# Changing a minibinder against a histidine phosphatase family protein

The binder covers a patchwork of loops and short helical stretches, where aromatic rings and small nonpolar side chains lie among charged ones. This surface belongs to a histidine phosphatase family protein from an unclassified Phenylobacterium.

Target: MLILVKHGAPYLAAGTPPSHWTLAAEGREQAERIAGRLMRFSPTAVVSSLEAKAVETAAVLAGAFGVAAERDAGLGEQQNDTGPFTDAAAFQAAVEQMFLRPREVVMGEESADEAHARFSGALDRQVAAHPSQTLVVVTHGRVMSLWASQRFGFAPMPFWRGLKLGAALVVASDADWELIEP

Starting minibinder, 73 residues: HLVAAFAELLAEILELDEGIALDFLDWLQANFKYMSPEEKEQVEKIFEEYNKRQKEEEDEESSSRRRRRRRRR

Predicted complex (target, then binder):
């Protein structure tokens, strides 16, 4: 069984790179609530992306499940480290265009196809490294939406817009999945 | 020229779903080093106001928890 968790809410620290932002109090509460909801699946492994907010979310989950947390750089968000400053409307439009034109680098440094291939490759490696286990993966909204939309055959933009912080996508099979909110 | 006025940008952020707003704020900080001094100042004010709202929400939750504790028997 595979479970994808979106990281909890970070504390926004001015002058600190976003990759170093830790969880806010609300983010820790989201992680604690989703951990409680996932207990019935008996998770035995936890892995995260390298960003501090994902690492800290994974630490809360791993503590609740009584396991160690691991990290994998391939589980990171769609790479968007360079580019011109935009407003919120332009950001959302860029994300939608990234979904609509998956072969082009519409925003940042990765196309949707490149981000999907990287993320899917990392997931496949982690699943193979944890055979017959219930694996929890702490990651980010755009890559979760790309993976889930392609695997289950739905539009990524509505899924991305509705994906709450701390939400868990529980995957038993290609036909048996559910989204659980914290 | 890509940065809206502070009031307009803050209004856009507050109208977004929380997950989208934080994803956009994460992107703003990732691109901070490429911004003009005016844009940097605007982004810093946005982060300060957003954190302030979270602090106000935390204070309300503390008051609510305190009232619930008083009613326990």
């Amino acid at each position: 069984m595979l479970i994808l968790v979106k990281h909890g809410a970070p504390y926004l620290a001015a002058g600190t790179p976003p990759s170093h932002w830790t969880l806010a109090a609300e983010g820790r509460e989201q992680a604690e609530r989703i951990a409680g909801r996932l207990m019935r699946f008996s998770p035995t492994a936890v892995v995260s992306s390298l960003e501090a907010k994902a690492v800290e979310t994974a630490a809360v989950l791993a503590g609740a499940f009584g396991v160690a947390a691991e990290r994998d750089a391939g589980l990171g968000e769609q790479q968007n480290d360079t580019g011109p400053f935009t407003d919120a409307a332009a950001f959302q439009a860029a994300v939608e265009q990234m979904f609509l034109r998956p072969r082009e680098v519409v925003m940042g440094e990765e196309s949707a196809d490149e981000a999907h291939a990287r993320f899917s490759g990392a997931l496949d490696r982690q699943v193979a490294a944890h055979p017959s286990q219930t694996l929890v993966v702490v990651t980010h909204g755009r890559v979760m939406s790309l993976w889930a939309s392609q695997r289950f055959g739905f539009a990524p933009m509505p899924f991305w817009r509705g994906l709450k912080l701390g939400a868990a996508l529980v995957v038993a099979s290609d036909a048996d999945w559910e989204l659980i909110e914290p | 020229h890509l940065v809206a006025a502070f009031a307009e940008l803050l209004a856009e952020i507050l109208e977004l779903d929380e997950g989208i707003a934080l994803d956009f704020l994460d992107w703003l900080q990732a691109n901070f080093k490429y911004m003009s001094p005016e844009e940097k100042e605007q982004v810093e004010k946005i982060f300060e106001e957003y954190n302030k709202r979270q602090k106000e929400e935390e204070d309300e939750e503390s008051s609510s928890r305190r009232r619930r504790r008083r009613r326990r028997r």

Every structure and binding verdict here comes from computation, not experiment. Each round changes the parent, the best design so far, and is compared with it. All changes are to the binder.

## Round 1: phenylalanine 47 to leucine

What does a smaller nonpolar side chain do in helix 3?

Prediction: Binding is stronger, and the change is kept. The starting design has no reliable placement, whereas Leu47 now rests against the target's Leu12, Ala14 and Trp21. A branched side chain may fit this nonpolar patch more easily than a rigid ring.

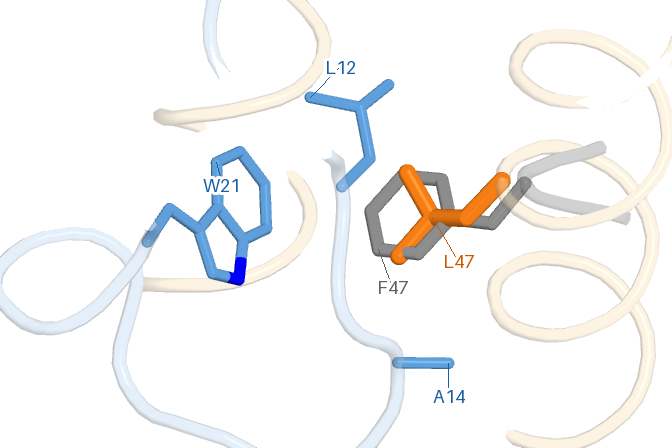
Phenylalanine 47 to leucine, old side chain gray and new orange, with target Leu12, Ala14 and Trp21 in blue. These views use one predicted model apiece and draw its polar contacts as dashes; only those that persist from model to model count as bonds in the text.

## Round 2: leucine 22 to glutamate, tryptophan 27 to tyrosine

How does helix 2 take an added acid and a smaller aromatic?

Prediction: Binding is much stronger, and both changes carry forward. Leu22 lay against target Ala9, Pro10, Leu12 and Leu165; Glu22 keeps Pro10 and forms a salt bridge with Lys53. Tyr27 trades tryptophan's hydrogen bond to target Asn80 for one to the Pro84 backbone, while still packing against Thr86 and Phe91. Either new polar contact could contribute.

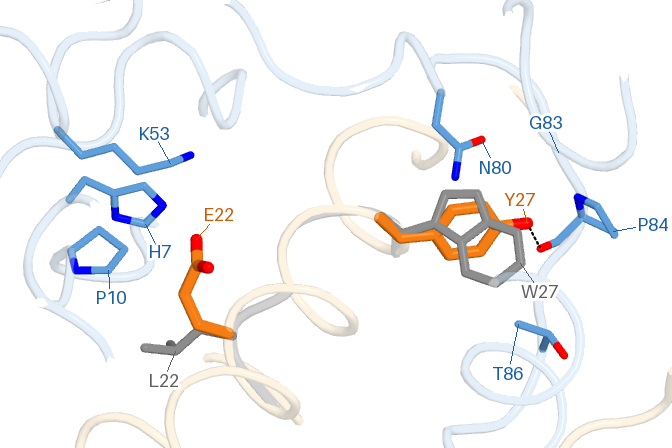
Leucine 22 to glutamate and tryptophan 27 to tyrosine, with target Pro10, Lys53, Asn80 and Pro84.

## Round 3: phenylalanine 24 to methionine

Can a flexible chain replace this ring in helix 2?

Prediction: Binding is weaker, so the parent stays. Both side chains touch target Thr86, Asp87, Ala88 and Phe91, but binder Glu12 and Gln29 each lose a hydrogen bond to the target backbone. The flat ring may seat the helix more firmly.

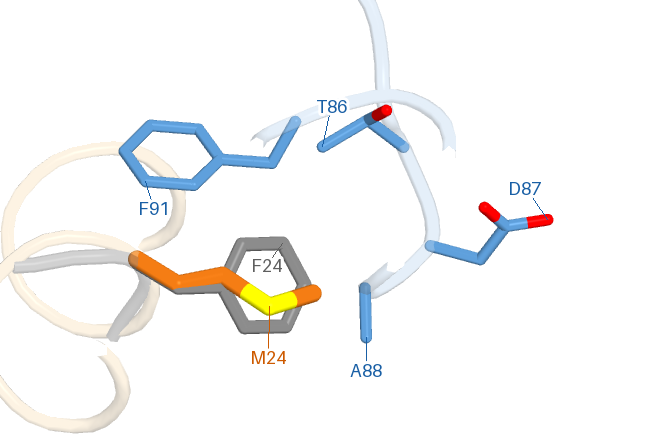
Phenylalanine 24 to methionine, with target Thr86, Asp87, Ala88 and Phe91.

## Round 4: isoleucine 20 to aspartate, methionine 35 to asparagine

What follows when nonpolar residues in helix 2 and the next loop turn polar?

Prediction: Binding is far weaker, with no dependable pose. In the parent, Ile20 leans on target Gln92, Trp160 and Arg161, and Met35 on Phe85. Short polar side chains probably cover these aromatic surfaces poorly, though neither change is tested alone.

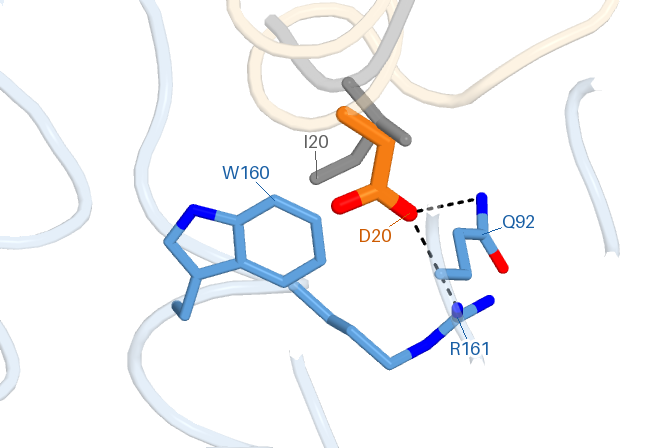
Isoleucine 20 to aspartate, with target Gln92, Trp160 and Arg161.

## Round 5: isoleucine 20 to phenylalanine, alanine 30 to valine

What does extra bulk do at these helix 2 positions?

Prediction: The pair binds much worse. Phe20 adds target Ala88 and Phe91 to isoleucine's contacts, and Val30 adds Asp81 to alanine's Pro18. Elsewhere, binder Asp17 switches its salt bridge from target Lys164 to Arg161, and Gln29 loses its hydrogen bond to Gly15. The bulk may shift the helix.

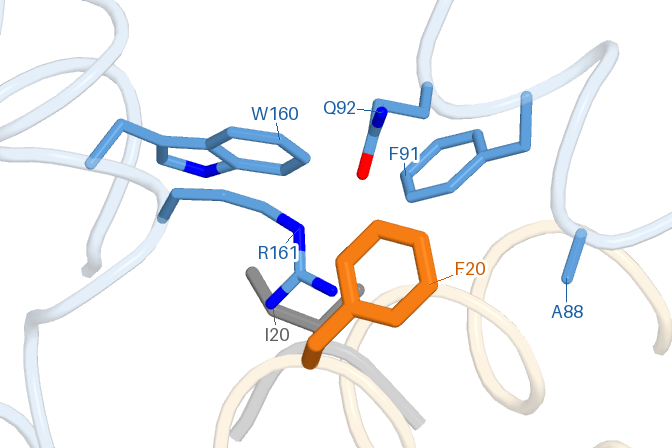
Isoleucine 20 to phenylalanine, with target Phe91, Gln92, Trp160 and Arg161.

## Round 6: glutamate 12 to phenylalanine, glutamine 29 to threonine

How do a ring in helix 1 and a shorter side chain in helix 2 fare?

Prediction: Binding weakens sharply. Glu12 hydrogen-bonded to the backbone of target Ala88 and Ala89, whereas Phe12 only grazes Ala88. Thr29 still meets target Pro18 and Trp21 but lacks glutamine's bond to the Gly15 backbone. Either loss could matter.

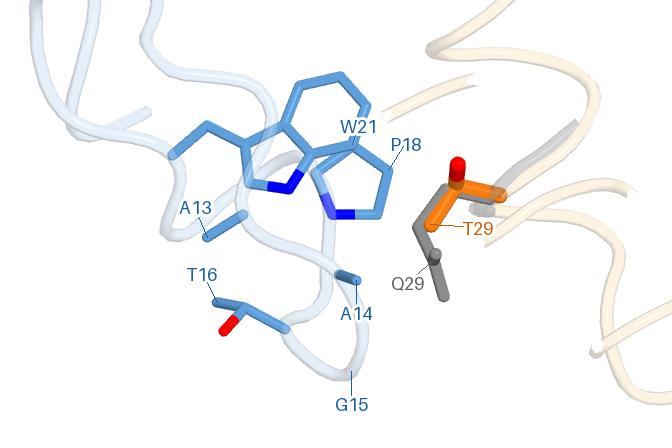
Glutamine 29 to threonine, with target Gly15, Pro18 and Trp21.

## Round 7: leucine 16 to phenylalanine, leucine 25 to asparagine

What if the first loop gains a ring and helix 2 an amide?

Prediction: The design binds far worse, and its placement becomes uncertain. Leu16 only brushed target Ala88 and Gln92, while Leu25 sat against target Leu12. Losing that nonpolar pairing is a plausible cause, as is disturbing the binder's own fold.

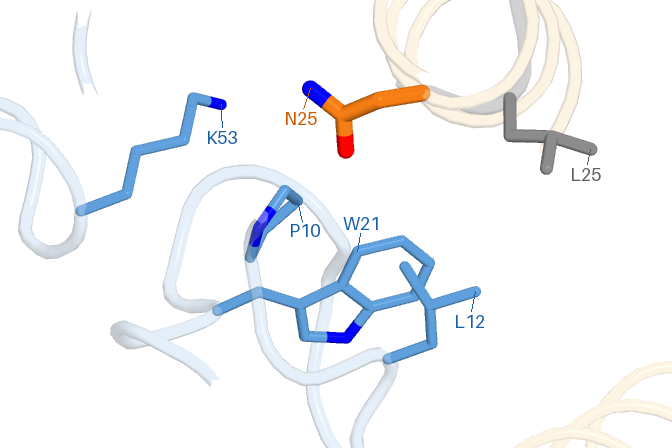
Leucine 25 to asparagine, with target Pro10, Leu12 and Trp21.

## Round 8: tyrosine 27 to tryptophan, glutamate 44 to lysine

What comes of restoring tryptophan in helix 2 while reversing a charge in helix 3?

Prediction: Binding is weaker. Trp27 has tyrosine's neighbors but hydrogen-bonds to target Asn80 instead of Pro84, and binder Asp23 loses its bond to target Trp160. Lys44 touches target Ala14, as glutamate did. This fits a preference for tyrosine without isolating it.

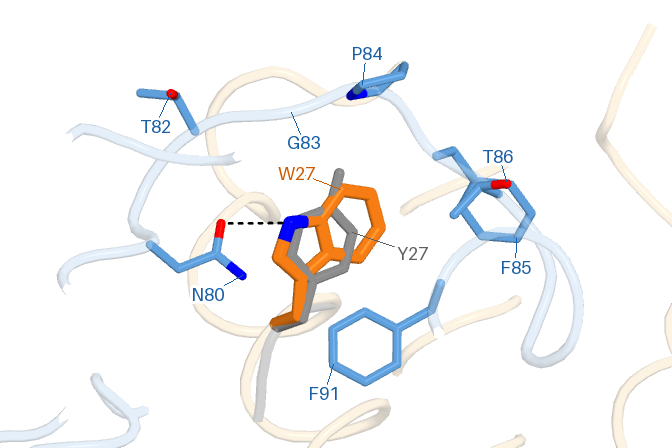
Tyrosine 27 to tryptophan, with target Asn80, Pro84 and Phe91.

## Round 9: glutamate 12 to methionine

How does helix 1 respond to a nonpolar chain of similar length?

Prediction: Binding is much weaker, and no reliable pose emerges. The change removes a negative charge near target Asp87, but methionine cannot match glutamate's hydrogen bonds to the Ala88 and Ala89 backbone. As with phenylalanine, a polar tip seems to be what is missing.

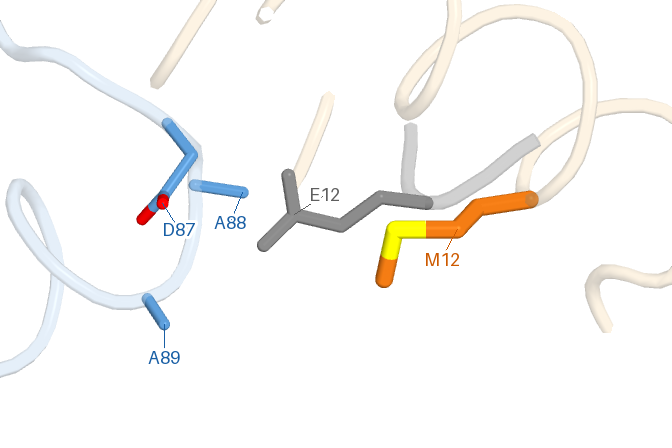
Glutamate 12 to methionine, with target Asp87, Ala88 and Ala89.

## Round 10: aspartate 17 to phenylalanine, methionine 35 to leucine

What is the effect of one change in each loop?

Prediction: Together they bind worse. Asp17's salt bridge with target Lys164 gives way to a glancing contact between Phe17 and Arg161. Leu35 keeps methionine's contact with target Phe85, and binder Gln29 loses its bond to target Gly15. The lost charge pair may contribute.

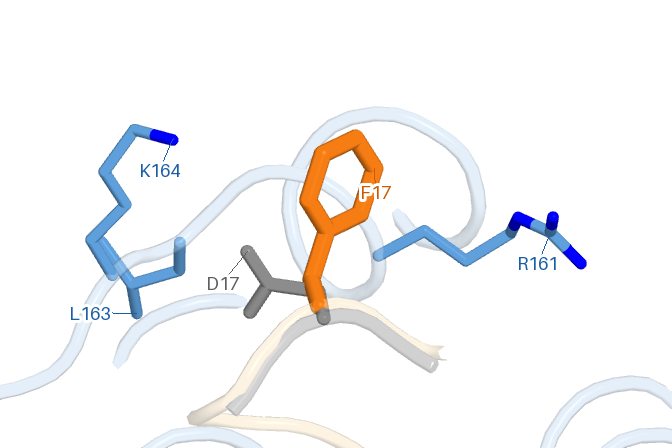
Aspartate 17 to phenylalanine, with target Arg161, Leu163 and Lys164.

## Round 11: leucine 9 to lysine

What does a positive charge do here in helix 1?

Prediction: Binding is essentially unchanged, and the parent stays. Leu9 rested on target Asp87; Lys9 forms no salt bridge there and merely skims Phe85. Binder Glu12 loses its bond to target Ala89 but also moves away from Asp87's like charge, effects that may cancel.

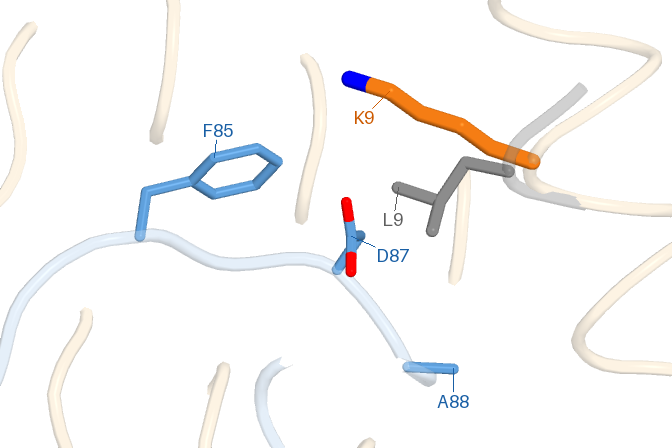
Leucine 9 to lysine, with target Phe85, Asp87 and Ala88.

## Round 12: leucine 9 to tryptophan, alanine 30 to leucine

How do larger nonpolar residues in helices 1 and 2 fare?

Prediction: Far weaker binding results, without a trustworthy pose. The parent's Leu9 meets target Asp87, and its Ala30 meets Pro18. Crowding at either spot is possible, and this pair shares an enlarged position 30 with round 5.

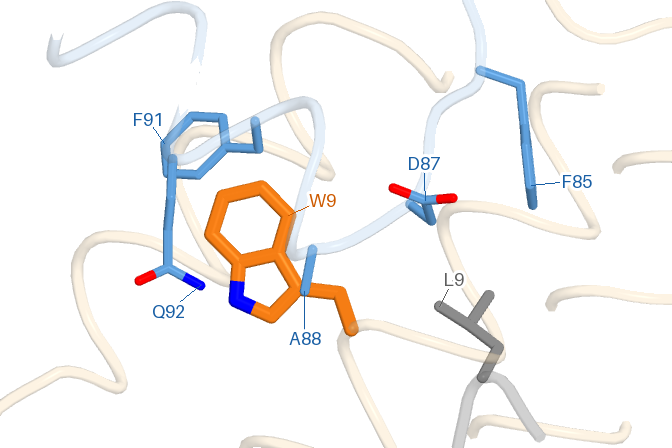
Leucine 9 to tryptophan, laid onto the parent's pose, with target Phe85, Asp87 and Phe91.

## Round 13: aspartate 23 to histidine, glutamate 44 to glutamine

What happens when helices 2 and 3 each give up an acid?

Prediction: Binding is much weaker, and the placement is uncertain. Although near target Glu77, Asp23 made a salt bridge with Arg142 and a hydrogen bond to Trp160. Glu44 simply touched target Ala14. Replacing Asp23 with a bulkier, mostly neutral ring looks the likelier cause, though it is not tested alone.

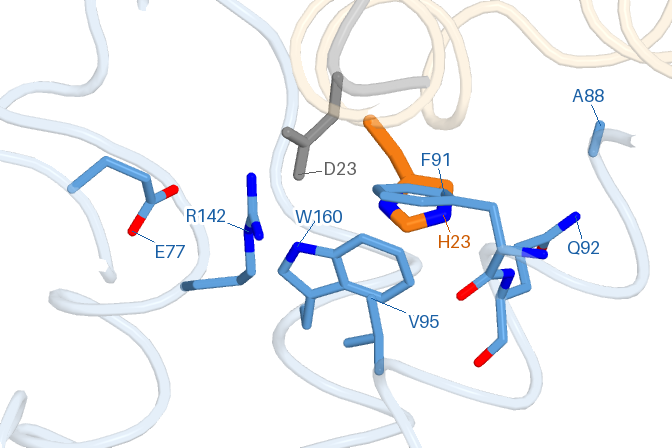
Aspartate 23 to histidine, laid onto the parent's pose, with target Glu77, Arg142 and Trp160.

## Round 14: tyrosine 34 to histidine, glutamate 58 to phenylalanine

What do a smaller ring in helix 2 and a new ring in helix 3 bring?

Prediction: The design binds better and becomes the parent. Tyr34 lay against target Thr82, whereas His34 hydrogen-bonds to the Asp81 backbone. Glu58 sat near the like-charged target Glu29; Phe58 instead packs along Ala25, Glu26 and Glu29, and binder Arg65 gains a salt bridge with Glu29. Relieved repulsion and the new bonds may all help.

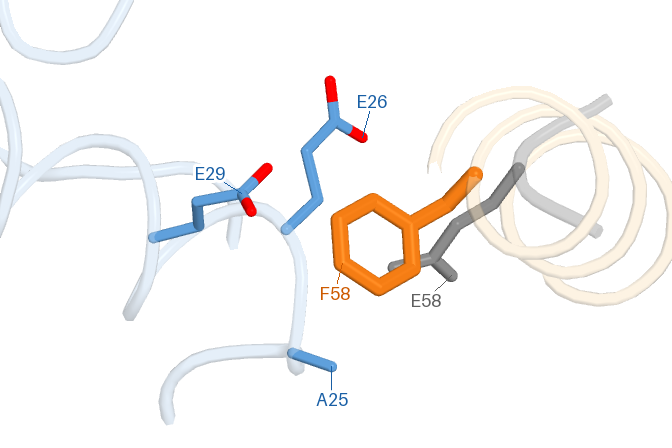
Glutamate 58 to phenylalanine, with target Ala25, Glu26 and Glu29.

## Round 15: alanine 4 to leucine, glycine 19 to histidine

What does enlarging small residues in helices 1 and 2 do?

Prediction: Binding stays about level, so neither is kept. Leu4 grazes target Asp87, where alanine had no steady contact. Gly19 scarcely reached target Lys6 and Leu165; His19 lies along Arg161, Leu163, Lys164 and Leu165 and hydrogen-bonds to the Arg161 backbone. Losing binder Asp17's salt bridge may offset these gains.

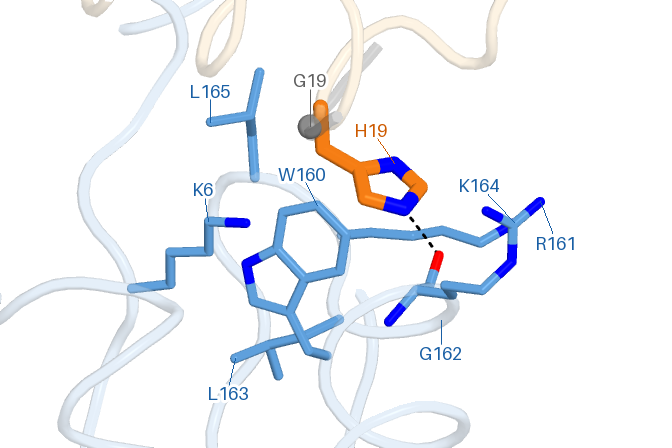
Glycine 19 to histidine, with target Arg161, Leu163, Lys164 and Leu165.

## Round 16: glutamate 12 to glutamine

What if this helix 1 acid becomes an amide?

Prediction: Binding is about the same, and the parent stands. Gln12 rests against target Asp87 without repulsion and hydrogen-bonds to the backbone of Ala88 in place of Ala89. Set beside methionine, this suggests that hydrogen bonding matters here more than charge.

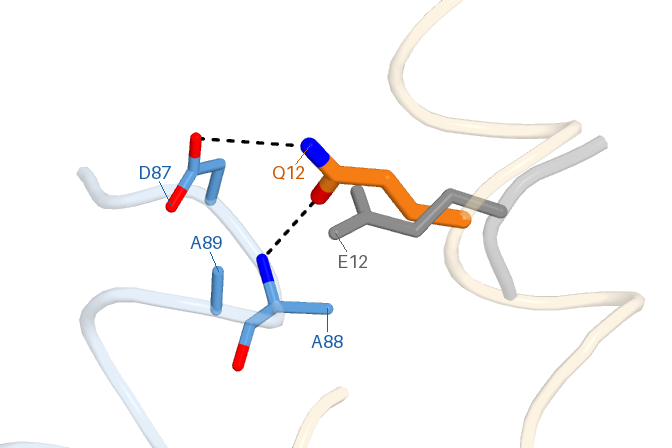
Glutamate 12 to glutamine, with target Asp87, Ala88 and Ala89.

## Round 17: isoleucine 20 to leucine, alanine 30 to aspartate

How does helix 2 take shifted branching and another acid?

Prediction: Binding is weaker. Leu20 keeps target Gln92 and Trp160 but loses Arg161, while Asp30 touches Pro18 as alanine did. Binder Asp26 leaves target Trp21, and Gln29's backbone partner moves from Gly15 to Thr16. Either change might nudge the helix.

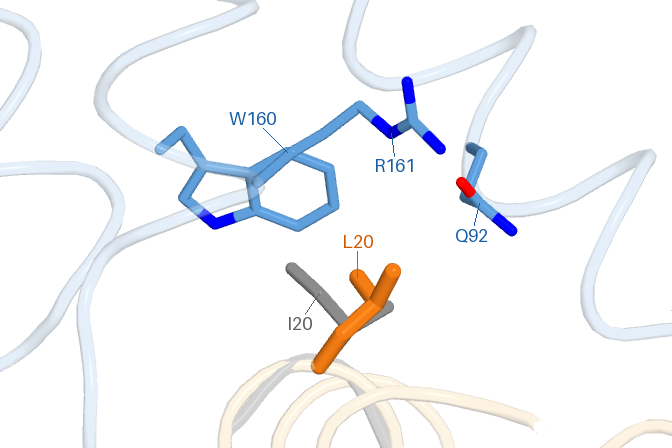
Isoleucine 20 to leucine, with target Gln92, Trp160 and Arg161.

## What this target wants from a binder

The best design comes from round 14 and carries Glu22, Tyr27, His34, Leu47 and Phe58. It is predicted to bind far better than the start, with a confidently modelled interface.

Final sequence: HLVAAFAELLAEILELDEGIAEDFLDYLQANFKHMSPEEKEQVEKILEEYNKRQKEEFDEESSSRRRRRRRRR

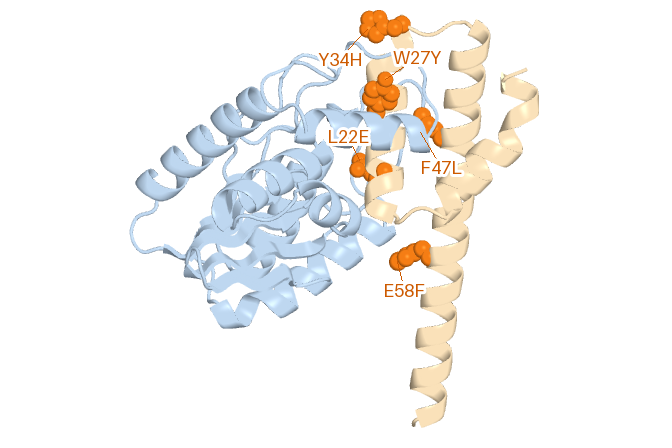
The final complex, target pale blue and binder pale orange, with side chains that differ from the start as orange spheres.

The predictions favor an interface centered on helix 2, with well-fitted nonpolar side chains: binder Ile20 against target Trp160, Phe24 and Tyr27 against Phe91, Leu25 against Leu12, and a small Ala30 against Pro18. From helix 3, Leu47 suits the target's Trp21 patch, and Phe58 lies along its acidic helix.

They also favor acids facing the target's basic residues: binder Asp17 with Lys164, Asp23 with Arg142, and Asp26 with Lys53, which Glu22 no longer bridges in the final model. Binder Tyr27, Gln29, Asn31 and His34 hydrogen-bond to the target backbone, and position 12 appears to need a side chain that can do likewise, glutamate or glutamine.

The predictions argue against nonpolar residues at binder position 12 and methionine at 24. They also discourage replacing Ile20 or Asp23, enlarging Ala30, or making Leu25 or Met35 polar, though that evidence comes only from paired changes.